Researcher: What surface does the nanobody cover on this HNH domain-containing protein from the Terrabacteria group?

Modeller: A patch of helices and adjoining loops, mixing hydrophobic and charged side chains. None of these binders has been made or tested, so structures and binding effects alike are predictions.

Researcher: The target sequence is: MGKAKKQIGTCALCLRENVETTVHHLIPKEMGGALLETANLCIPCHKQVHALYTNEELALRLHTVPLLEDDPQIKKYLVWIKKQPSSKLLKVKKSKERKKKR

The starting nanobody, numbered sequentially rather than by an antibody scheme, is: QVQLVESGGGLVQAGDSLRLSCAASGRTVSFSYMGWFRQAPGKERERVASINVNTGSADYADSVKGRFTISRDNAKRTLYLQMNTLKPEDTAVYYCAALSKGRKGYWGQGTQVTVSS

Folding the sequences together gives this model.
């Protein structure tokens, strides 16, 4: 994954608002997508796409946002992430560590 | 063991056509998707076209839409790329790629296409 520009906006995949987004090349840079279509994805969605699928799979069959949205594994993940508050995920990690001291 | 082997590359003039072939040899593997990629000197590899082996649905990079056609002969298990109206910008090594139903990727060794102006 290349150097990402940090922005606050709406994730093109999960549609959560006011989240930090990074630029996702729909065809990965390693597969020649550097100058091609992009989507702004929140960090969790961006990581999940690459955790689920190889660069070959992304380039050959999952190279548009509609194709990603229609994928059964992405759909399952999207149901879960849409329920997550964007700011609380970071704070929940720190609160868990503090709870160890009660 | 599975090998993808490309053929049909060569030197042609701008405006000419070429047809690339990709044959699978060795152990039989069921592919779900296949495609063509290319890499020009000093550039990153790029997707040219892909095809869903089961449905025949094809997708193309914008730079080749209307000029290139991907197809597959299922009986021969051979993938084709028909390249019409070739331009110097199409000069590259062309690679065949495939995904198995087990989600393993396979690449050929490539065939050179050179389009002179």
């Amino acid at each position: 994954m290349g150097k990402a520009k940090k922005q606050i906006g709406t994730c093109a995949l999960c549609l959560r608002e006011n989240v930090e987004t990074t630029v996702h090349h729909l065809i990965p840079k390693e597969m020649g997508g550097a100058l091609l279509e992009t989507a702004n994805l929140c960090i969790p969605c961006h990581k999940q796409v690459h955790a689920l699928y190889t660069n070959e799979e992304l380039a050959l069959r999952l190279h548009t946002v509609p194709l990603l949205e229609d994928d059964p594994q992405i759909k399952k993940y999207l149901v879960w992430i849409k329920k997550q508050p964007s700011s609380k995920l970071l704070k929940v990690k720190k609160s868990k560590e503090r709870k160890k001291k009660r | 063991q599975v090998q993808l082997v490309e053929s049909g590359g060569g030197l042609v003039q701008a405006g000419d056509s070429l047809r690339l072939s990709c044959a699978a040899s060795g152990r039989t593997v069921s592919f779900s998707y296949m495609g063509w990629f290319r890499q020009a000197p000093g550039k990153e590899r790029e997707r040219v076209a892909s095809i869903n082996v089961n449905t025949g649905s094809a997708d193309y990079a914008d730079s080749v839409k209307g000029r290139f056609t991907i197809s597959r002969d299922n009986a021969k298990r051979t993938l084709y790329l028909q390249m019409n109206t070739l331009k110097p910008e199409d000069t590259a090594v062309y690679y065949c790629a495939a995904l198995s139903k087990g989600r393993k990727g396979y690449w050929g060794q490539g065939t050179q296409v050179t389009v002179s102006s």

What does L99R, in CDR3, do?

Modeller: It is predicted to weaken binding. Neither the start nor this mutant settles into a reliable position on the target, so no contact explains why. The start remains the working design.

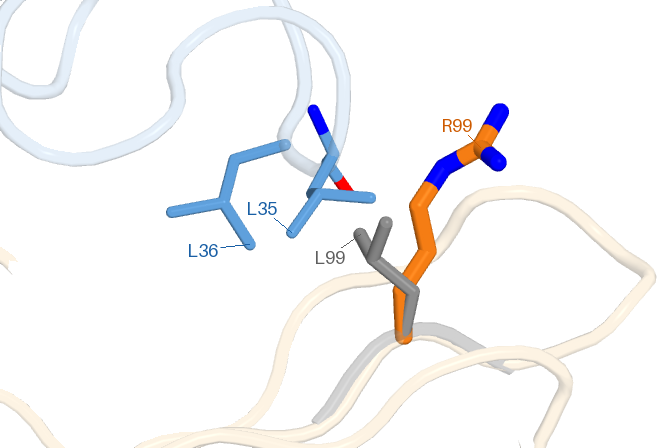
L99R near target Leu35 and Leu36, with the old binder overlaid on the new pose, the old side chain gray, the new one orange and target residues blue. These views use one predicted model apiece and draw its polar contacts as dashes; the text follows the consensus of the predictions, so the two can differ.

Researcher: And G35Y, in CDR1?

Modeller: That mutant is expected to be a weaker binder. It puts a large ring where there was no side chain, but its placement is too uncertain to show a cause.

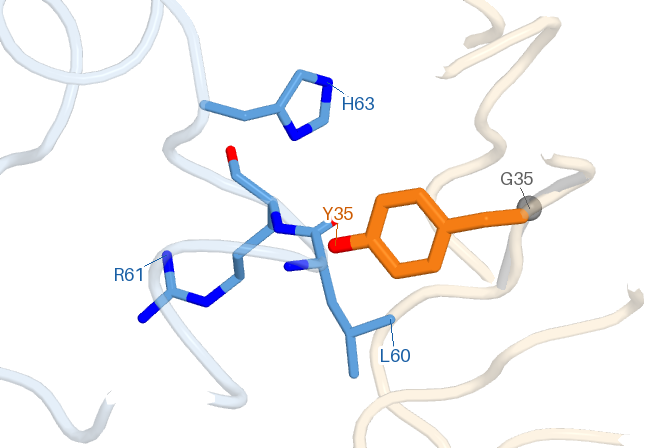
G35Y near target Leu60, Arg61 and His63, with the old binder overlaid on the new pose.

Researcher: What about S50F+L99R+R103Q, across CDR2 and CDR3?

Modeller: It comes out behind in the prediction. It adds an aromatic ring and moves a positive charge along CDR3, still without a dependable binding mode.

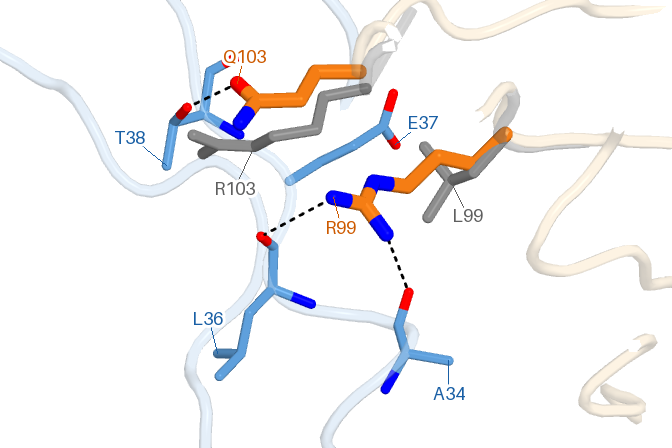
L99R and R103Q near target Ala34, Leu36, Glu37 and Thr38, with the old binder overlaid on the new pose.

Researcher: Y33H+G35D+S50H?

Modeller: This set is predicted to bind worse. With these polar side chains in CDR1 and CDR2, the nanobody's position stays unresolved, and no single edit can be blamed.

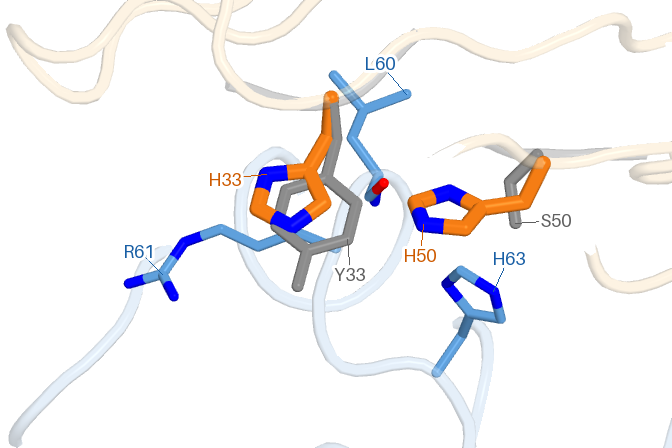
S50H and Y33H near target Leu60, Arg61 and His63, with the old binder overlaid on the new pose.

Researcher: How does G105F, in CDR3, fare?

Modeller: It is predicted to bind far more tightly. A defined complex appears, with the binder's Phe105 resting against target Glu56 and Leu60. Glycine offers no side chain, whereas the ring can cover the leucine and the glutamate's hydrocarbon stem, which probably anchors the loop. This becomes the working design.

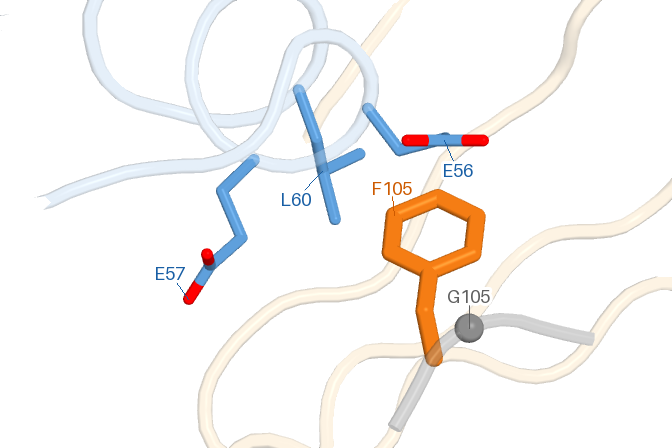
G105F beside target Glu56, Glu57 and Leu60.

Researcher: Then L99I+F105L?

Modeller: The pair is predicted to weaken binding greatly. Binder Leu99 had lain against target Glu57, and Phe105 against Glu56 and Leu60; now the defined complex is gone. Both replacements are hydrophobic, so shape may matter, though their effects cannot be separated.

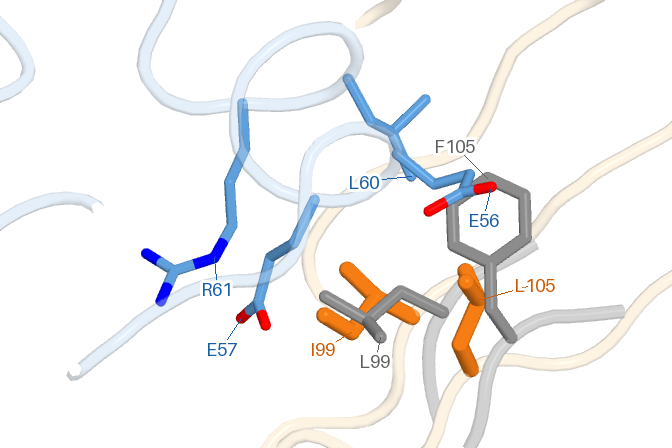
L99I and F105L beside target Glu56, Glu57, Leu60 and Arg61.

Researcher: What happens with S30T+R103F+F105D?

Modeller: It falls far behind in the prediction, with no reliable placement. Binder Ser30, in CDR1, had no lasting contact. Arg103, however, formed a salt bridge with target Glu57, hydrogen-bonded to the Leu52 backbone and leaned on Tyr53. Phenylalanine cannot make those polar bonds, and aspartate at 105 would bring a negative charge near target Glu56. Either could be costly.

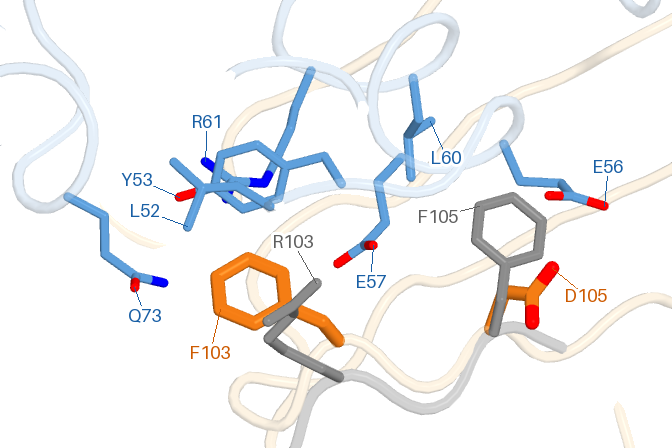
R103F and F105D overlaid on the earlier pose, near target Leu52, Tyr53, Glu56, Glu57 and Leu60.

Researcher: And S32D+M34G+G102D, in CDR1 and CDR3?

Modeller: This mutant is expected to be a stronger binder, and becomes the working design. Binder positions 32 and 102 make no persistent contact before or after, and 34 only grazes target Leu60 either way. Elsewhere, framework Trp107 gains a hydrogen bond to target Glu56. The benefit may be indirect, through loop shape.

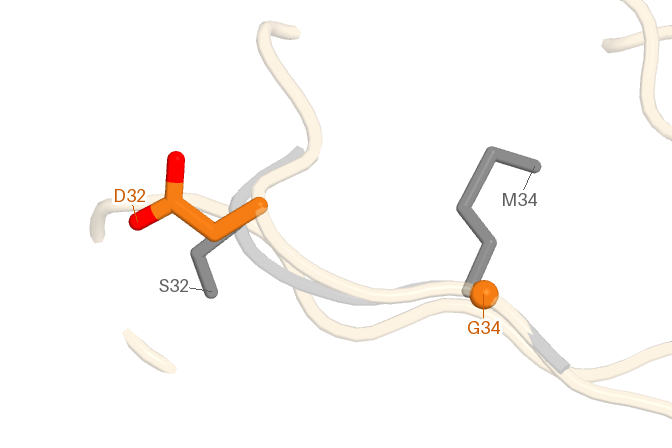
M34G and S32D, with no target residue close enough to be drawn.

Researcher: What does Y33S+D59T do?

Modeller: It is predicted to bind better, so both edits join the working design. Binder Tyr33 touched target Leu60 and Arg61, while the smaller serine keeps only Leu60. In CDR2, Thr59 lies against target His63 and hydrogen-bonds to it, as aspartate did. The contacts alone do not explain the gain.

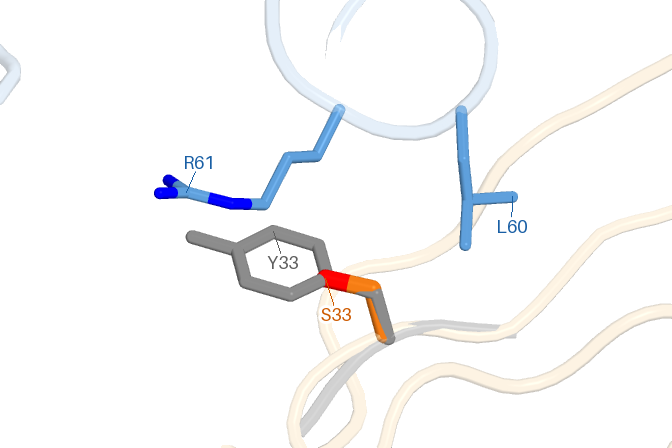
Y33S near target Leu60 and Arg61, with the old binder overlaid on the new pose.

Researcher: How about S50T+T59I+F105Y?

Modeller: It is predicted to bind much more weakly, and its placement becomes unreliable. All three positions were in contact: binder Ser50 touched target Leu60 and hydrogen-bonded to its backbone, Thr59 bonded to His63, and Phe105 covered Glu56 and Leu60. Isoleucine lacks threonine's hydroxyl and the other edits add bulk, so there are several possible causes.

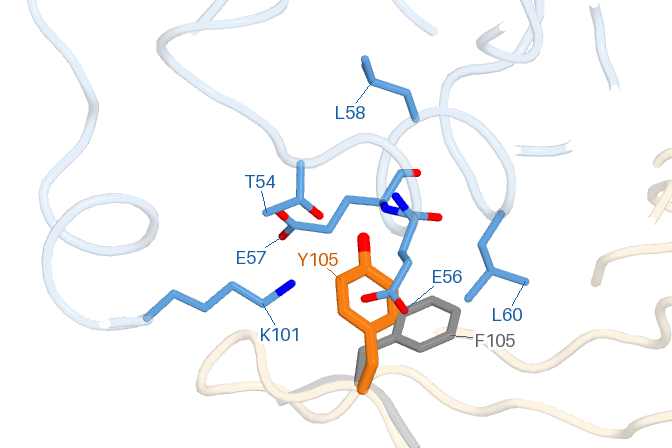
F105Y overlaid on the earlier pose, near target Glu56, Glu57, Leu58 and Leu60.

Researcher: What if T59D alone restores the aspartate?

Modeller: That comes out behind in the prediction. Both side chains touch target His63 and hydrogen-bond to it, so the difference may lie in the cost of partly burying a charge. Threonine stays, and this suggests it contributed to the earlier gain.

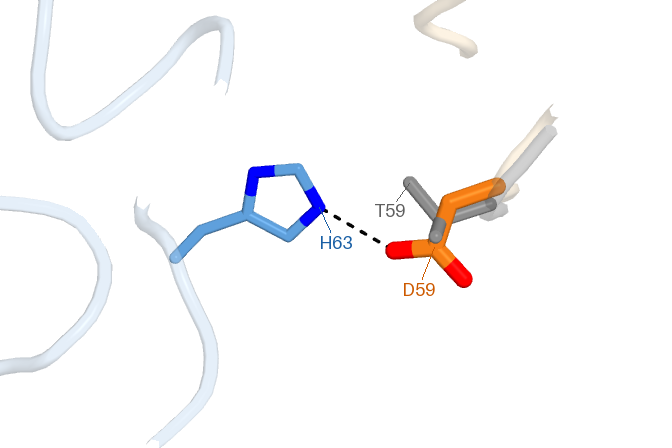
T59D beside target His63.

Researcher: And S33P+R103N?

Modeller: Expect a far weaker binder from the prediction, with no settled pose. Binder Ser33 touched target Leu60, and proline may distort its loop. In the working design, Arg103 retains its Leu52, Tyr53 and Glu57 contacts, and also forms a salt bridge with target Glu97 and a hydrogen bond to Ser95. Short, neutral asparagine is unlikely to span that network, though proline could share the blame.

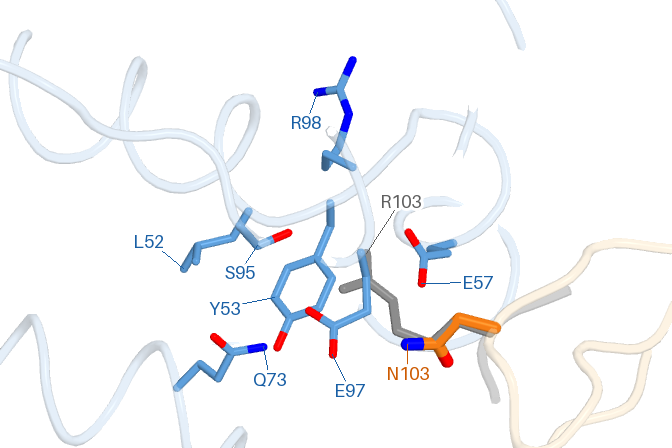
R103N overlaid on the earlier pose, near target Leu52, Tyr53, Glu57, Ser95 and Glu97.

Researcher: What about F105Y by itself?

Modeller: It is predicted to weaken binding sharply. Phenylalanine sat on target Glu56 and Leu60, but with just an added hydroxyl the complex is no longer well defined. The site may lack room or a bonding partner for that group. This edit could account for the S50T+T59I+F105Y result on its own.

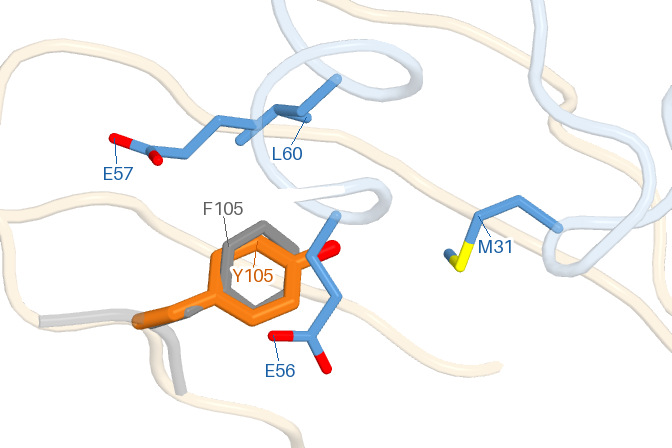
F105Y overlaid on the earlier pose, near target Met31, Glu56, Glu57 and Leu60.

Researcher: S50K+R103A?

Modeller: That mutant is predicted to bind far worse, without a dependable position. Lysine puts a long, charged chain where binder Ser50 fitted against target Leu60, and alanine cannot keep Arg103's salt bridges to target Glu57 and Glu97. A positive charge added elsewhere does not seem to compensate.

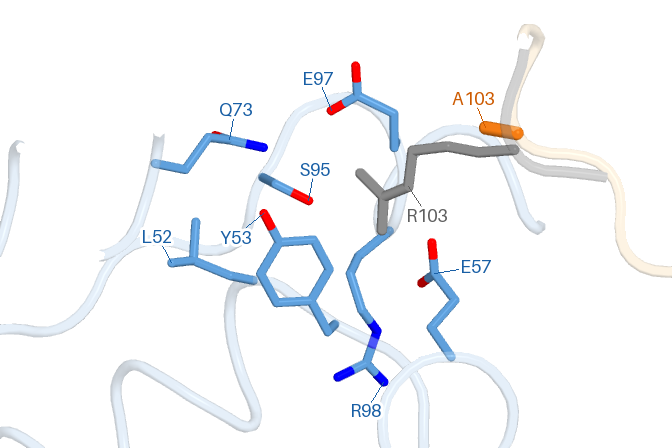
R103A overlaid on the earlier pose, near target Leu52, Tyr53, Glu57, Ser95 and Glu97.

Researcher: How does G35A do?

Modeller: It lands far behind in the prediction. Alanine presses on target Leu60, which glycine only brushed, and binder Leu99 gains contact with target Arg61. But binder Ser50 loses its hydrogen bond to the Leu60 backbone, while framework Phe37 and Arg47 lose target Ala59 and His63, respectively. One methyl group seems enough to shift the surfaces out of register.

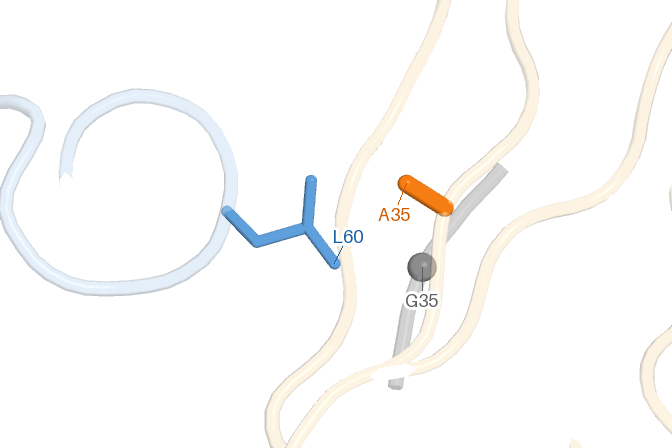
G35A beside target Leu60.

Researcher: And S33Y+L99F?

Modeller: It is expected to be a much weaker binder. Binder Tyr33 reaches target Arg61 as well as Leu60, and Phe99 meets Glu57 as leucine did. Yet binder Arg103 loses its hold on target Leu52 and Tyr53, and Trp107 its hydrogen bond to Glu56. The added bulk may displace these neighbours, though neither edit is isolated.

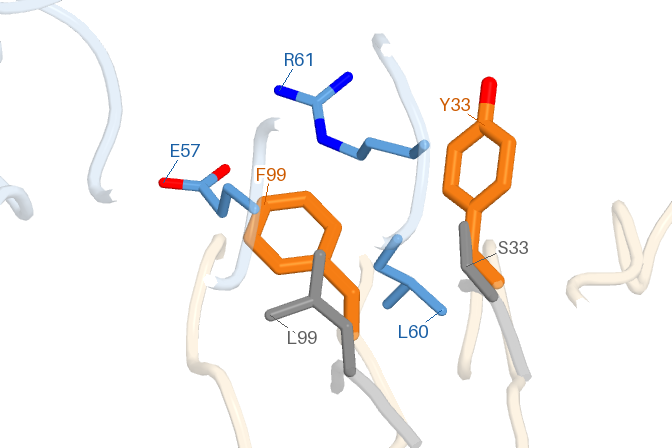
L99F and S33Y beside target Glu57, Leu60 and Arg61.

Researcher: Which design is best overall?

Modeller: The one carrying S32D+Y33S+M34G+D59T+G102D+G105F. It is predicted to bind far more tightly than the start, although its modelled interface is only moderately certain.

Its sequence is: QVQLVESGGGLVQAGDSLRLSCAASGRTVSFDSGGWFRQAPGKERERVASINVNTGSATYADSVKGRFTISRDNAKRTLYLQMNTLKPEDTAVYYCAALSKDRKFYWGQGTQVTVSS

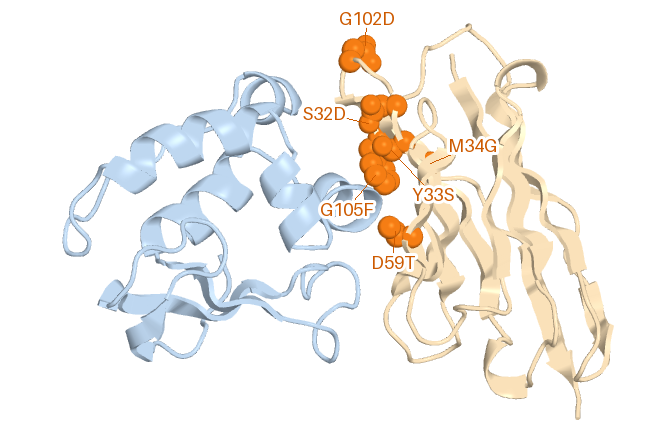
The final complex, with the target pale blue, the binder pale orange and side chains that differ from the start as orange spheres.

Researcher: So what does this target want from a binder?

Modeller: The predictions favor a close fit around target Leu60: phenylalanine at binder position 105, glycine at 35, and small residues such as serine at 33 and 50. They favor a long, positive arginine at 103, bridging target Glu57 and Glu97, with leucine at 99 against Glu57 and neutral threonine at 59 bonding to His63. The framework contributes too, with Phe37 and Trp107 on target Met31, Trp107 bonding to Glu56, and Arg47 against Ile27 and His63.

They disfavor tyrosine at binder position 105, even a methyl group at 35, and aspartate in place of Thr59. Replacing Arg103 or changing Ser50 or Leu99 also looks risky, though at this interface that evidence comes only from combined edits. An added contact is unlikely to help if it displaces those already there.